Side-chain swaps in an antibody Fv against an Acinetobacter DnaJ domain-containing protein

Target, the DnaJ domain-containing protein or a domain of it: MNFYEILHIAENAPDEIIKLAYKGLAQKYHPDRYKGTDANQKMVQIREAYEILSNPIKRTEYDNYLCTRQISQNPYPIRILLS

Starting Fv, numbered sequentially along each chain: VH: EVQLQQSGAELVRPGASVKLSCTTSGFLFLEYDIHWVKQRPEQGLEWIGRLDPRNGDTKYDPKFQGKATITVDTSSNTAYLHLSSLTSEDTAVYYCDGIIPGVSISYWGPGTSVTVSS VL: DIVMTQSPSSLTVTTGEKVTMTCKSSQSLPRNSHGLDYLTWYQQKPGQSPKLLIYWVSSRESGVPDRFTGSGSGTDFTLSISGVQAEDLAVYYCQNNDGYPLTFGAGTKLELK

A model of the two together, with the target as the first chain:
């Protein structure tokens, strides 16, 4: 599970969608509304995902990592099949 | 906030082995490389190696090959540092450090003290 | 291996002074896709773990005060603290954070007079 999946967004999501997804999940898992024992863990995951994905330089380096990881797990260039 | 937890202090005899643990409850474990760092008071920080928990790939500083082995249990979000054939030079604090690959953001554990007494 | 050389080994200062410490690498560090060197600075207060202070030469980690400034490029890097405060007493380490094996400088110890 990666940071895009934590926020329930596509890897090509525009910045405004990243921000809206973060705000919605932060409200959903706020301690006043969410009483699950994993509330703190959920909030930490969401904040971390947002910290990386909301910064253009960090997001670019993270996306490069995801691309390199996909190539390492599949040595054939899968990106030729993805437009 | 992201938190790493490390196993308790170890007092061991020369020639023994120890297994140190590093657990996280605060972030997605598979998104981090797990690094181990040794600190003796006189020498500062020494990088031991790192593990990619998604595929088990490891890299070590050559001077720790044969001394240190890094492993992972992804079902428990726990990384391990195995130290073998302990000598007094292995007396140190050992830190785990979770690093997001490519971004360099890191979260340090509290350290585990290992004392090798003759 | 990339050797990281820090100087000075220690500094004694009074609160409010500006301090500068340096880190020199034996060769150029790896760079990210934006041309930023993989050079990190850590702060280690007495009895505590190291803590990320600055990454990519000059990027402050969340919660790090503005008085901490990283700069440099190539092989020469600098950490400056404008207006040192009592909580800044620590050992500061630079690190090559991407050229394996990763390597730390020996540290600069900051003390109050």

All structures were modelled, and each effect came from comparing predicted interfaces, with nothing measured.

1. Heavy-chain Tyr32→Asn/Arg54→Lys produced much weaker predicted binding. In the parent sequence, Tyr32 of CDR-H1 lay against target Glu48 and hydrogen-bonded to it, while Arg54 of CDR-H2 sat beside the similarly charged target Arg69. The variant could not be placed reliably. Asparagine may have been too short to reach Glu48, and lysine kept the positive charge, but neither swap was tested alone.

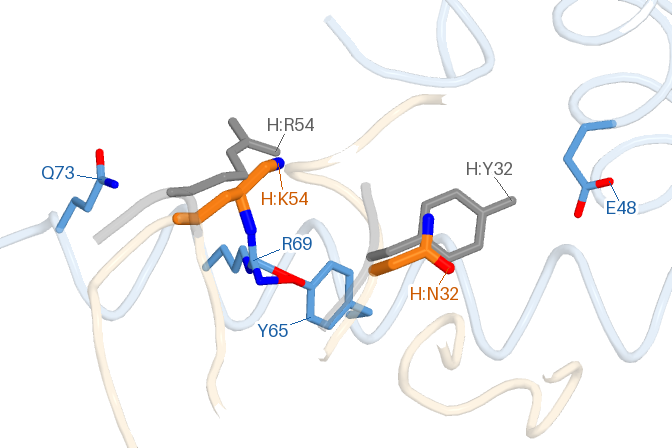
Heavy-chain Tyr32→Asn/Arg54→Lys near target Glu48 and Arg69, with old side chains in gray, new ones in orange and target residues in blue. Dashes in these pictures mark polar contacts in a single prediction; the text counts only contacts that most of the models share.

2. Relative to the parent sequence, heavy-chain Tyr32→Arg/Arg54→Asp made the predicted interaction neither stronger nor weaker. Arg32 formed a salt bridge with target Glu48. Asp54 replaced the like-charge pairing with a salt bridge to target Arg69 and hydrogen-bonded to target Gln73. Exposed ion pairs often gain little, because both partners must shed water, which may explain the tie. The starting sequence remained the parent.

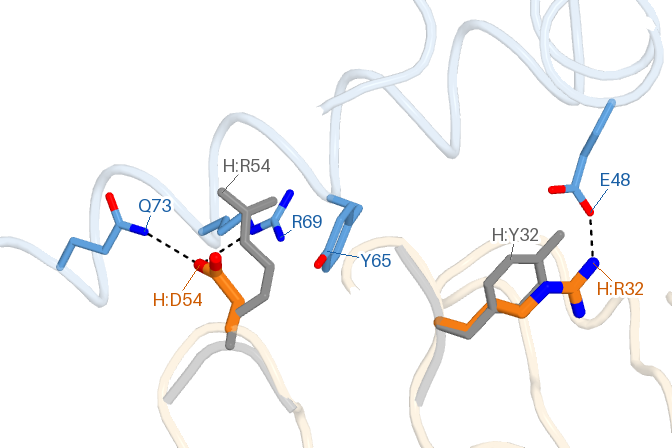
Heavy-chain Tyr32→Arg/Arg54→Asp with target Glu48, Arg69 and Gln73.

3. Heavy-chain Arg54→Thr/Tyr107→Phe with light-chain Tyr38→Ile rendered the binder far less potent in the prediction. Tyr107 of CDR-H3 had rested on target Glu48, and Tyr38 of CDR-L1 had grazed target Glu61. The swaps removed the positive charge beside target Arg69, but also hydroxyls near these acidic residues. No dependable pose emerged to show which change mattered.

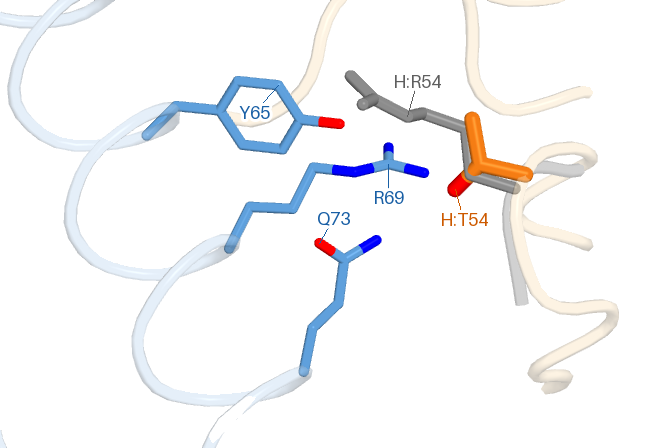
Heavy-chain Arg54→Thr, overlaid on the parent's pose, near target Tyr65, Arg69 and Gln73.

4. What heavy-chain Leu28→Val/Pro101→Lys with light-chain Ser62→Phe did to predicted binding was reduce it sharply. Leu28 of CDR-H1 had covered target Met1, Asn2 and Ile6, Pro101 of CDR-H3 had met target Tyr65, and Ser62 had only skirted target Glu51. The variant's position was uncertain. Valine's shorter reach and the loss of proline's rigidity were both plausible costs.

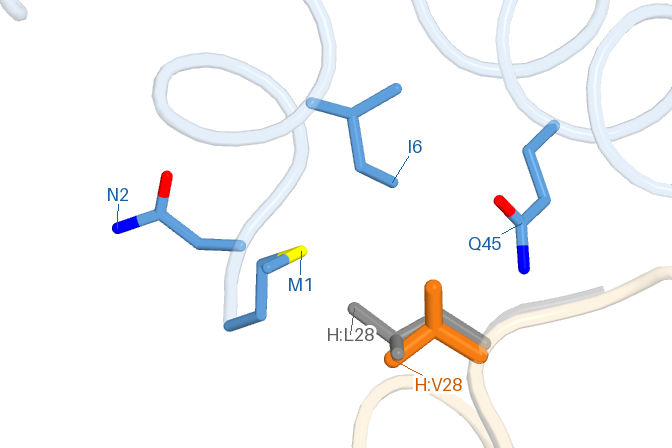
Heavy-chain Leu28→Val, overlaid on the parent's pose, beside target Met1, Asn2 and Ile6.

5. With heavy-chain Pro101→Val and light-chain Trp56→Tyr/Glu61→His present, the binder's predicted hold loosened. Trp56 of CDR-L2 had spread across target Ile57, Lys58 and Glu61, and light-chain Glu61 had lain near the equally negative target Glu51. No trustworthy arrangement was found. Any relief of that repulsion was perhaps outweighed by the smaller aromatic ring or the loss of the proline against target Tyr65.

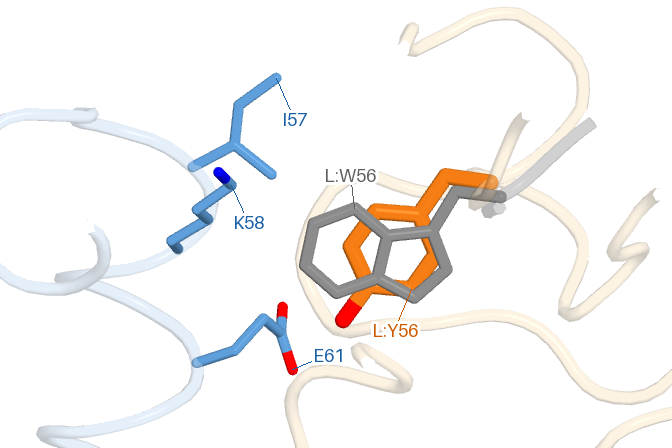
Light-chain Trp56→Tyr beside target Ile57, Lys58 and Glu61.

6. Heavy-chain Tyr107→Gln with light-chain Ser33→Glu gave much weaker computed binding. Ser33 of CDR-L1 had hydrogen-bonded to target Glu61 through both side chain and backbone. The model could not settle on a complex, but a glutamate here would be expected to repel that partner. The variant also gave up the ring lying against target Glu48.

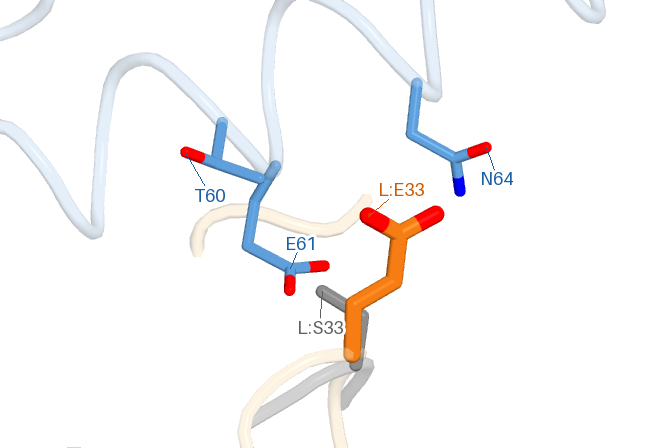
Light-chain Ser33→Glu near target Thr60, Glu61 and Asn64.

7. Compared with the parent sequence, heavy-chain Tyr32→Leu with light-chain Tyr55→Lys made the predicted interaction far weaker. Framework Tyr55 had lain along target Lys58 and hydrogen-bonded to it, so a lysine there risked repulsion. Leucine could not reproduce the hydrogen bond from Tyr32 to target Glu48. Both explanations remained inferences, since the variant had no reliable placement.

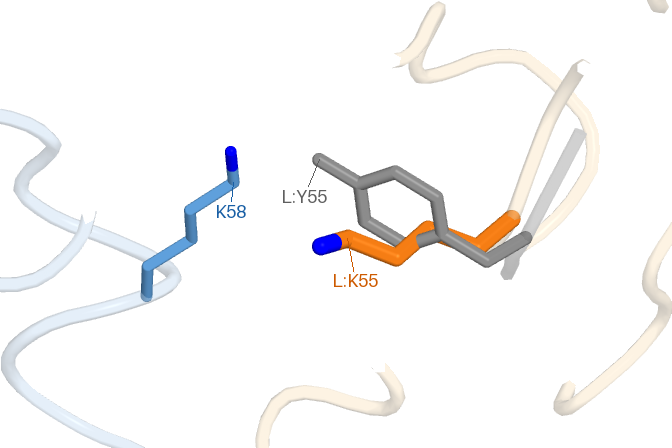
Light-chain Tyr55→Lys beside target Lys58.

8. Heavy-chain Arg54→Tyr with light-chain His34→Leu left the binder much less potent, as modelled. His34 of CDR-L1 had contacted target Ile57 and Thr60 and hydrogen-bonded to target Glu61, a bond leucine cannot make. Tyrosine put a bulky ring where arginine had met target Arg69. With the pose unresolved, the two effects could not be separated.

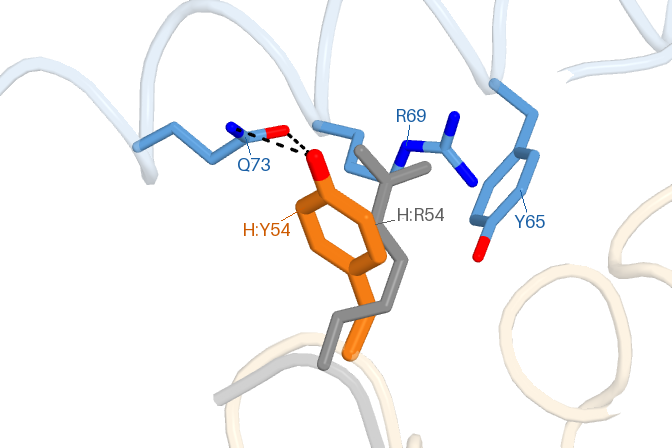
Heavy-chain Arg54→Tyr near target Tyr65, Arg69 and Gln73.

9. The heavy-chain Gly102→Arg/Ile105→Thr variant improved predicted binding. Within CDR-H3, Gly102 had scarcely reached target Glu61, whereas arginine formed a salt bridge with it. Thr105 only brushed target Ile52 and Lys58, where isoleucine had leaned on Lys58. Heavy-chain Ile100 gained contact with target Tyr65, and heavy-chain Val103 with target Glu61 and Tyr62, although light-chain Tyr55 lost its hydrogen bond. The salt bridge and closer loop packing probably contributed, though neither swap was isolated. This variant became the parent sequence.

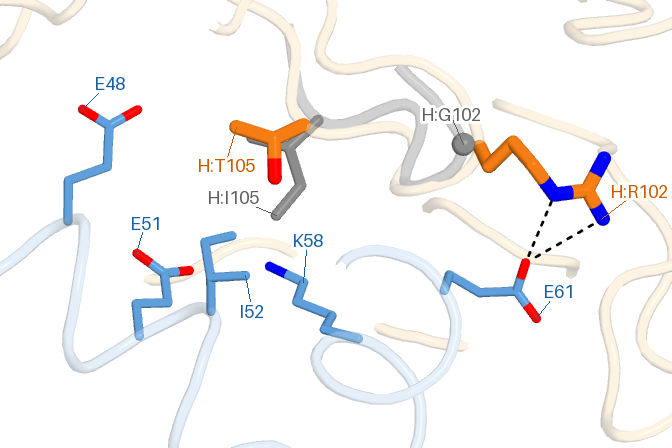
Heavy-chain Gly102→Arg/Ile105→Thr with target Ile52, Lys58 and Glu61.

10. With heavy-chain Leu28→Phe/Leu30→Phe/Ile100→Arg in place, the modelled grip slackened. Leu28 had nestled against target Asn2, Phe3 and Ile6, but Phe28 lay on target Val44, Gln45 and Glu48 instead. Position 30 stayed peripheral. Arg100 kept target Phe3 and Ile52 and gained a salt bridge to Glu48, but lost Tyr65. Heavy-chain Glu31 also lost its contact with target Phe3 and its hydrogen bond to Tyr62. The new contacts apparently did not repay the disturbed packing.

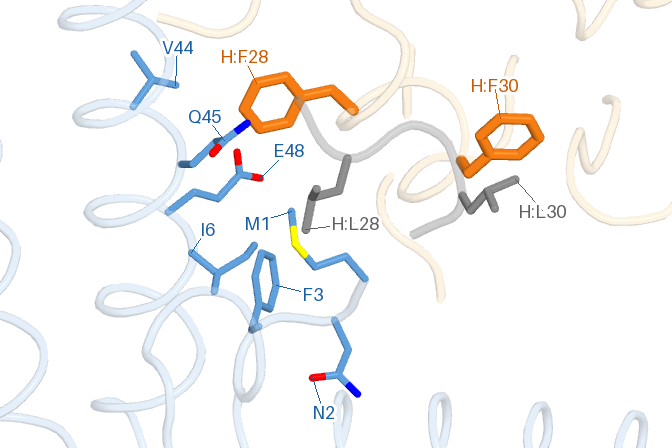
Heavy-chain Leu28→Phe/Leu30→Phe among target Asn2, Phe3, Ile6, Val44, Gln45 and Glu48.

11. Heavy-chain Leu30→Gly with light-chain Leu36→Asn left predicted binding essentially unaltered. Position 30 of CDR-H1 stayed at the fringe of target Tyr65 and Arg69, and Asn36 of CDR-L1 lost the leucine's faint contact with target Ile57. Neither leucine seemed to carry much of the interface. The parent sequence was kept.

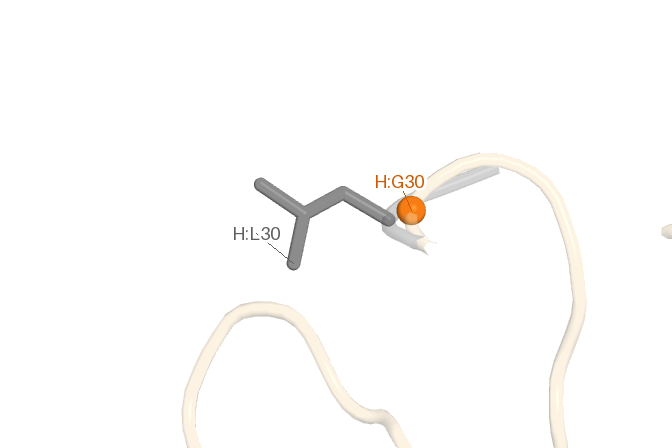
Heavy-chain Leu30→Gly, with no target residue near enough to be drawn.

12. Against the parent sequence, heavy-chain Glu31→Pro/Tyr32→Asn made the computed interaction much weaker. Glu31 of CDR-H1 had touched target Asn2, Phe3 and Tyr62, hydrogen-bonded to Tyr62 and formed a salt bridge with Arg69. Proline kept only Phe3, and Asn32 hardly reached target Glu48. Heavy-chain Leu28 also came away from target Asn2, Phe3 and Ile6, suggesting a wider disturbance of the loop.

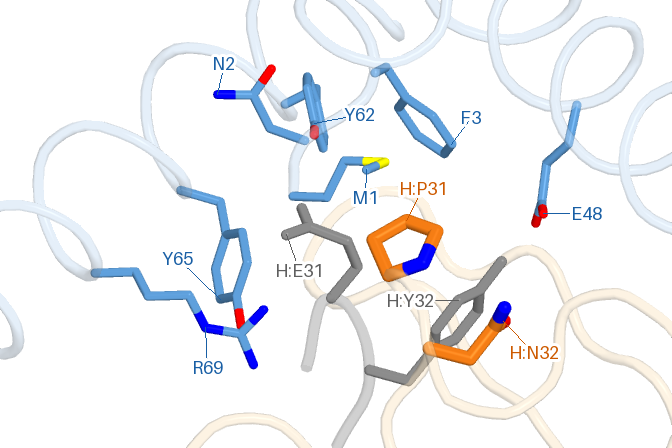
Heavy-chain Glu31→Pro/Tyr32→Asn near target Phe3, Glu48, Tyr62 and Arg69.

13. Heavy-chain Glu31→Asn with light-chain Ser62→Thr rendered the binder neither more nor less potent in the prediction. Asn31 retained only target Phe3, and heavy-chain Leu28 and Ile100 lost some packing. Meanwhile, Thr62 of CDR-L2 gained a hydrogen bond to target Glu51, and heavy-chain Val2 met target Glu48. Either these gains compensated, or the polar contacts of Glu31 mattered less than they appeared to. The parent sequence stood.

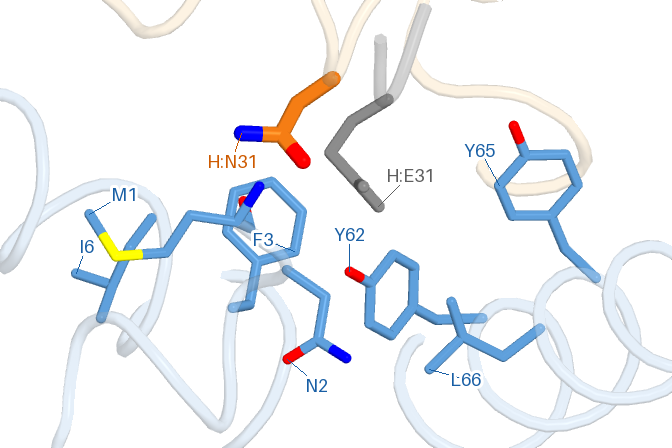
Heavy-chain Glu31→Asn near target Asn2, Phe3 and Tyr62.

14. What heavy-chain Ile100→Asn/Val103→Glu did to predicted binding was cut it severely. Ile100 had fitted against target Phe3, Ile52 and Tyr65, and Val103 against target Lys58, Glu61 and Tyr62. No convincing pose remained. Polar side chains probably suited this largely hydrophobic surface poorly, and Glu103 may also have been repelled by target Glu61.

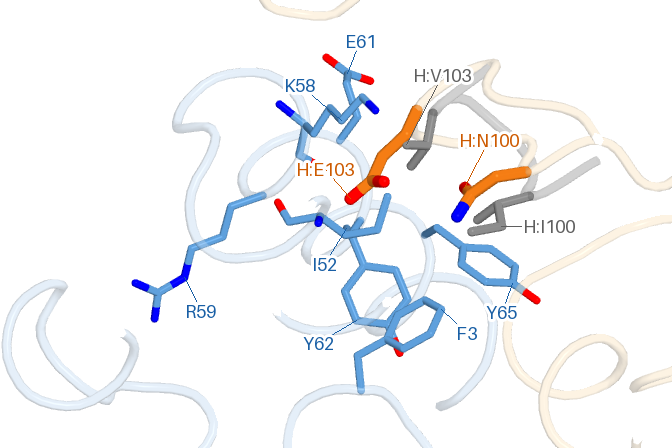
Heavy-chain Ile100→Asn/Val103→Glu, overlaid on the parent's pose, among target Phe3, Ile52, Lys58, Glu61, Tyr62 and Tyr65.

15. With heavy-chain Leu30→Gly and light-chain Gly99→Asn/Pro101→Arg present, the predicted hold tightened. Position 30 remained marginal to target Tyr65 and Arg69, and neither CDR-L3 position had a stable target contact before or after. The contacts did not explain the gain. Leu30→Gly had also appeared in the neutral variant 11, which hinted at an indirect role for the light-chain swaps. All three were carried into the new parent sequence.

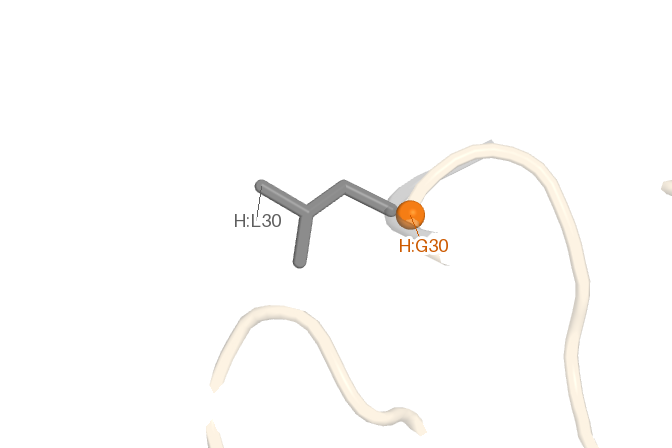
Heavy-chain Leu30→Gly, with no target residue within drawing range.

16. Heavy-chain Gly26→Leu with light-chain Tyr100→Asp produced tighter predicted binding. Gly26 of CDR-H1 had just skimmed target Gln41 and Gln45. Leucine settled against Gln41, and neighboring heavy-chain Ser25 gained a backbone hydrogen bond to the same residue. Light-chain position 100, in CDR-L3, had no lasting target contact in either form. The extended interface was a plausible cause, although an indirect effect of Asp100 could not be excluded. Both swaps were kept.

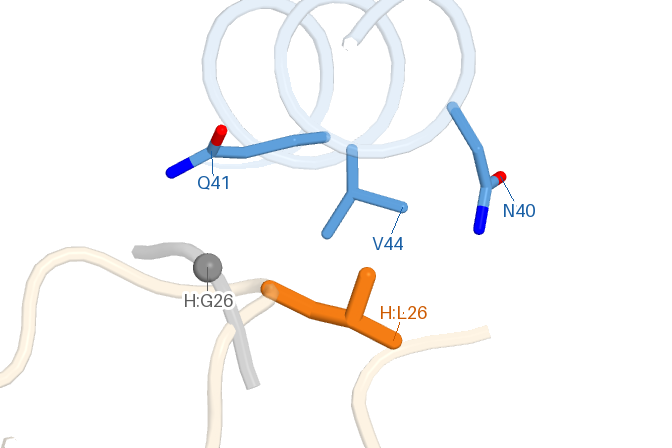
Heavy-chain Gly26→Leu beside target Asn40, Gln41 and Val44.

Variant 16 was the best overall, with a confidently modelled interface and far stronger predicted binding than the start. It carried heavy-chain Gly26→Leu/Leu30→Gly/Gly102→Arg/Ile105→Thr and light-chain Gly99→Asn/Tyr100→Asp/Pro101→Arg.

Final sequence: VH: EVQLQQSGAELVRPGASVKLSCTTSLFLFGEYDIHWVKQRPEQGLEWIGRLDPRNGDTKYDPKFQGKATITVDTSSNTAYLHLSSLTSEDTAVYYCDGIIPRVSTSYWGPGTSVTVSS VL: DIVMTQSPSSLTVTTGEKVTMTCKSSQSLPRNSHGLDYLTWYQQKPGQSPKLLIYWVSSRESGVPDRFTGSGSGTDFTLSISGVQAEDLAVYYCQNNDNDRLTFGAGTKLELK

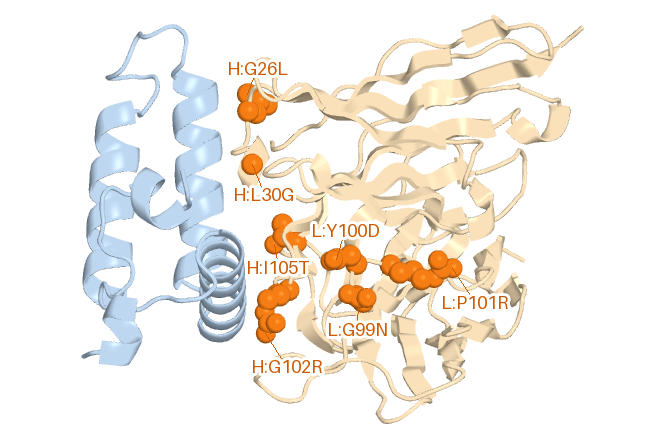
The whole final complex, with the target pale blue, the binder pale orange and side chains that differ from the start as orange spheres.

Because swaps always came in groups, the preferences at individual positions were inferred. The predictions favored a nonpolar center, with heavy-chain Ile100, Pro101 and Val103 covering target Phe3, Ile52, Tyr62 and Tyr65, and heavy-chain Leu28 against the target's N-terminal residues. At the rim, they favored heavy-chain Leu26 against target Gln41.

Around target Glu61, they favored positive charge and hydrogen-bond donors, supplied by heavy-chain Arg102 and light-chain Ser33 and Tyr38. Target Ile57 and Lys58 were covered by the rings of light-chain His34, Tyr55 and Trp56. Target Glu48 suited heavy-chain Tyr107 alongside a long donor at heavy-chain position 32, either tyrosine or arginine.

The predictions disfavored variants that put polar or charged residues into the nonpolar center, resized heavy-chain Leu28, replaced those aromatic rings with smaller or nonaromatic side chains, or set a new like charge beside target Glu61 or Lys58. Salt bridges alone did not guarantee a gain, and the favored designs added contacts while leaving the central packing intact.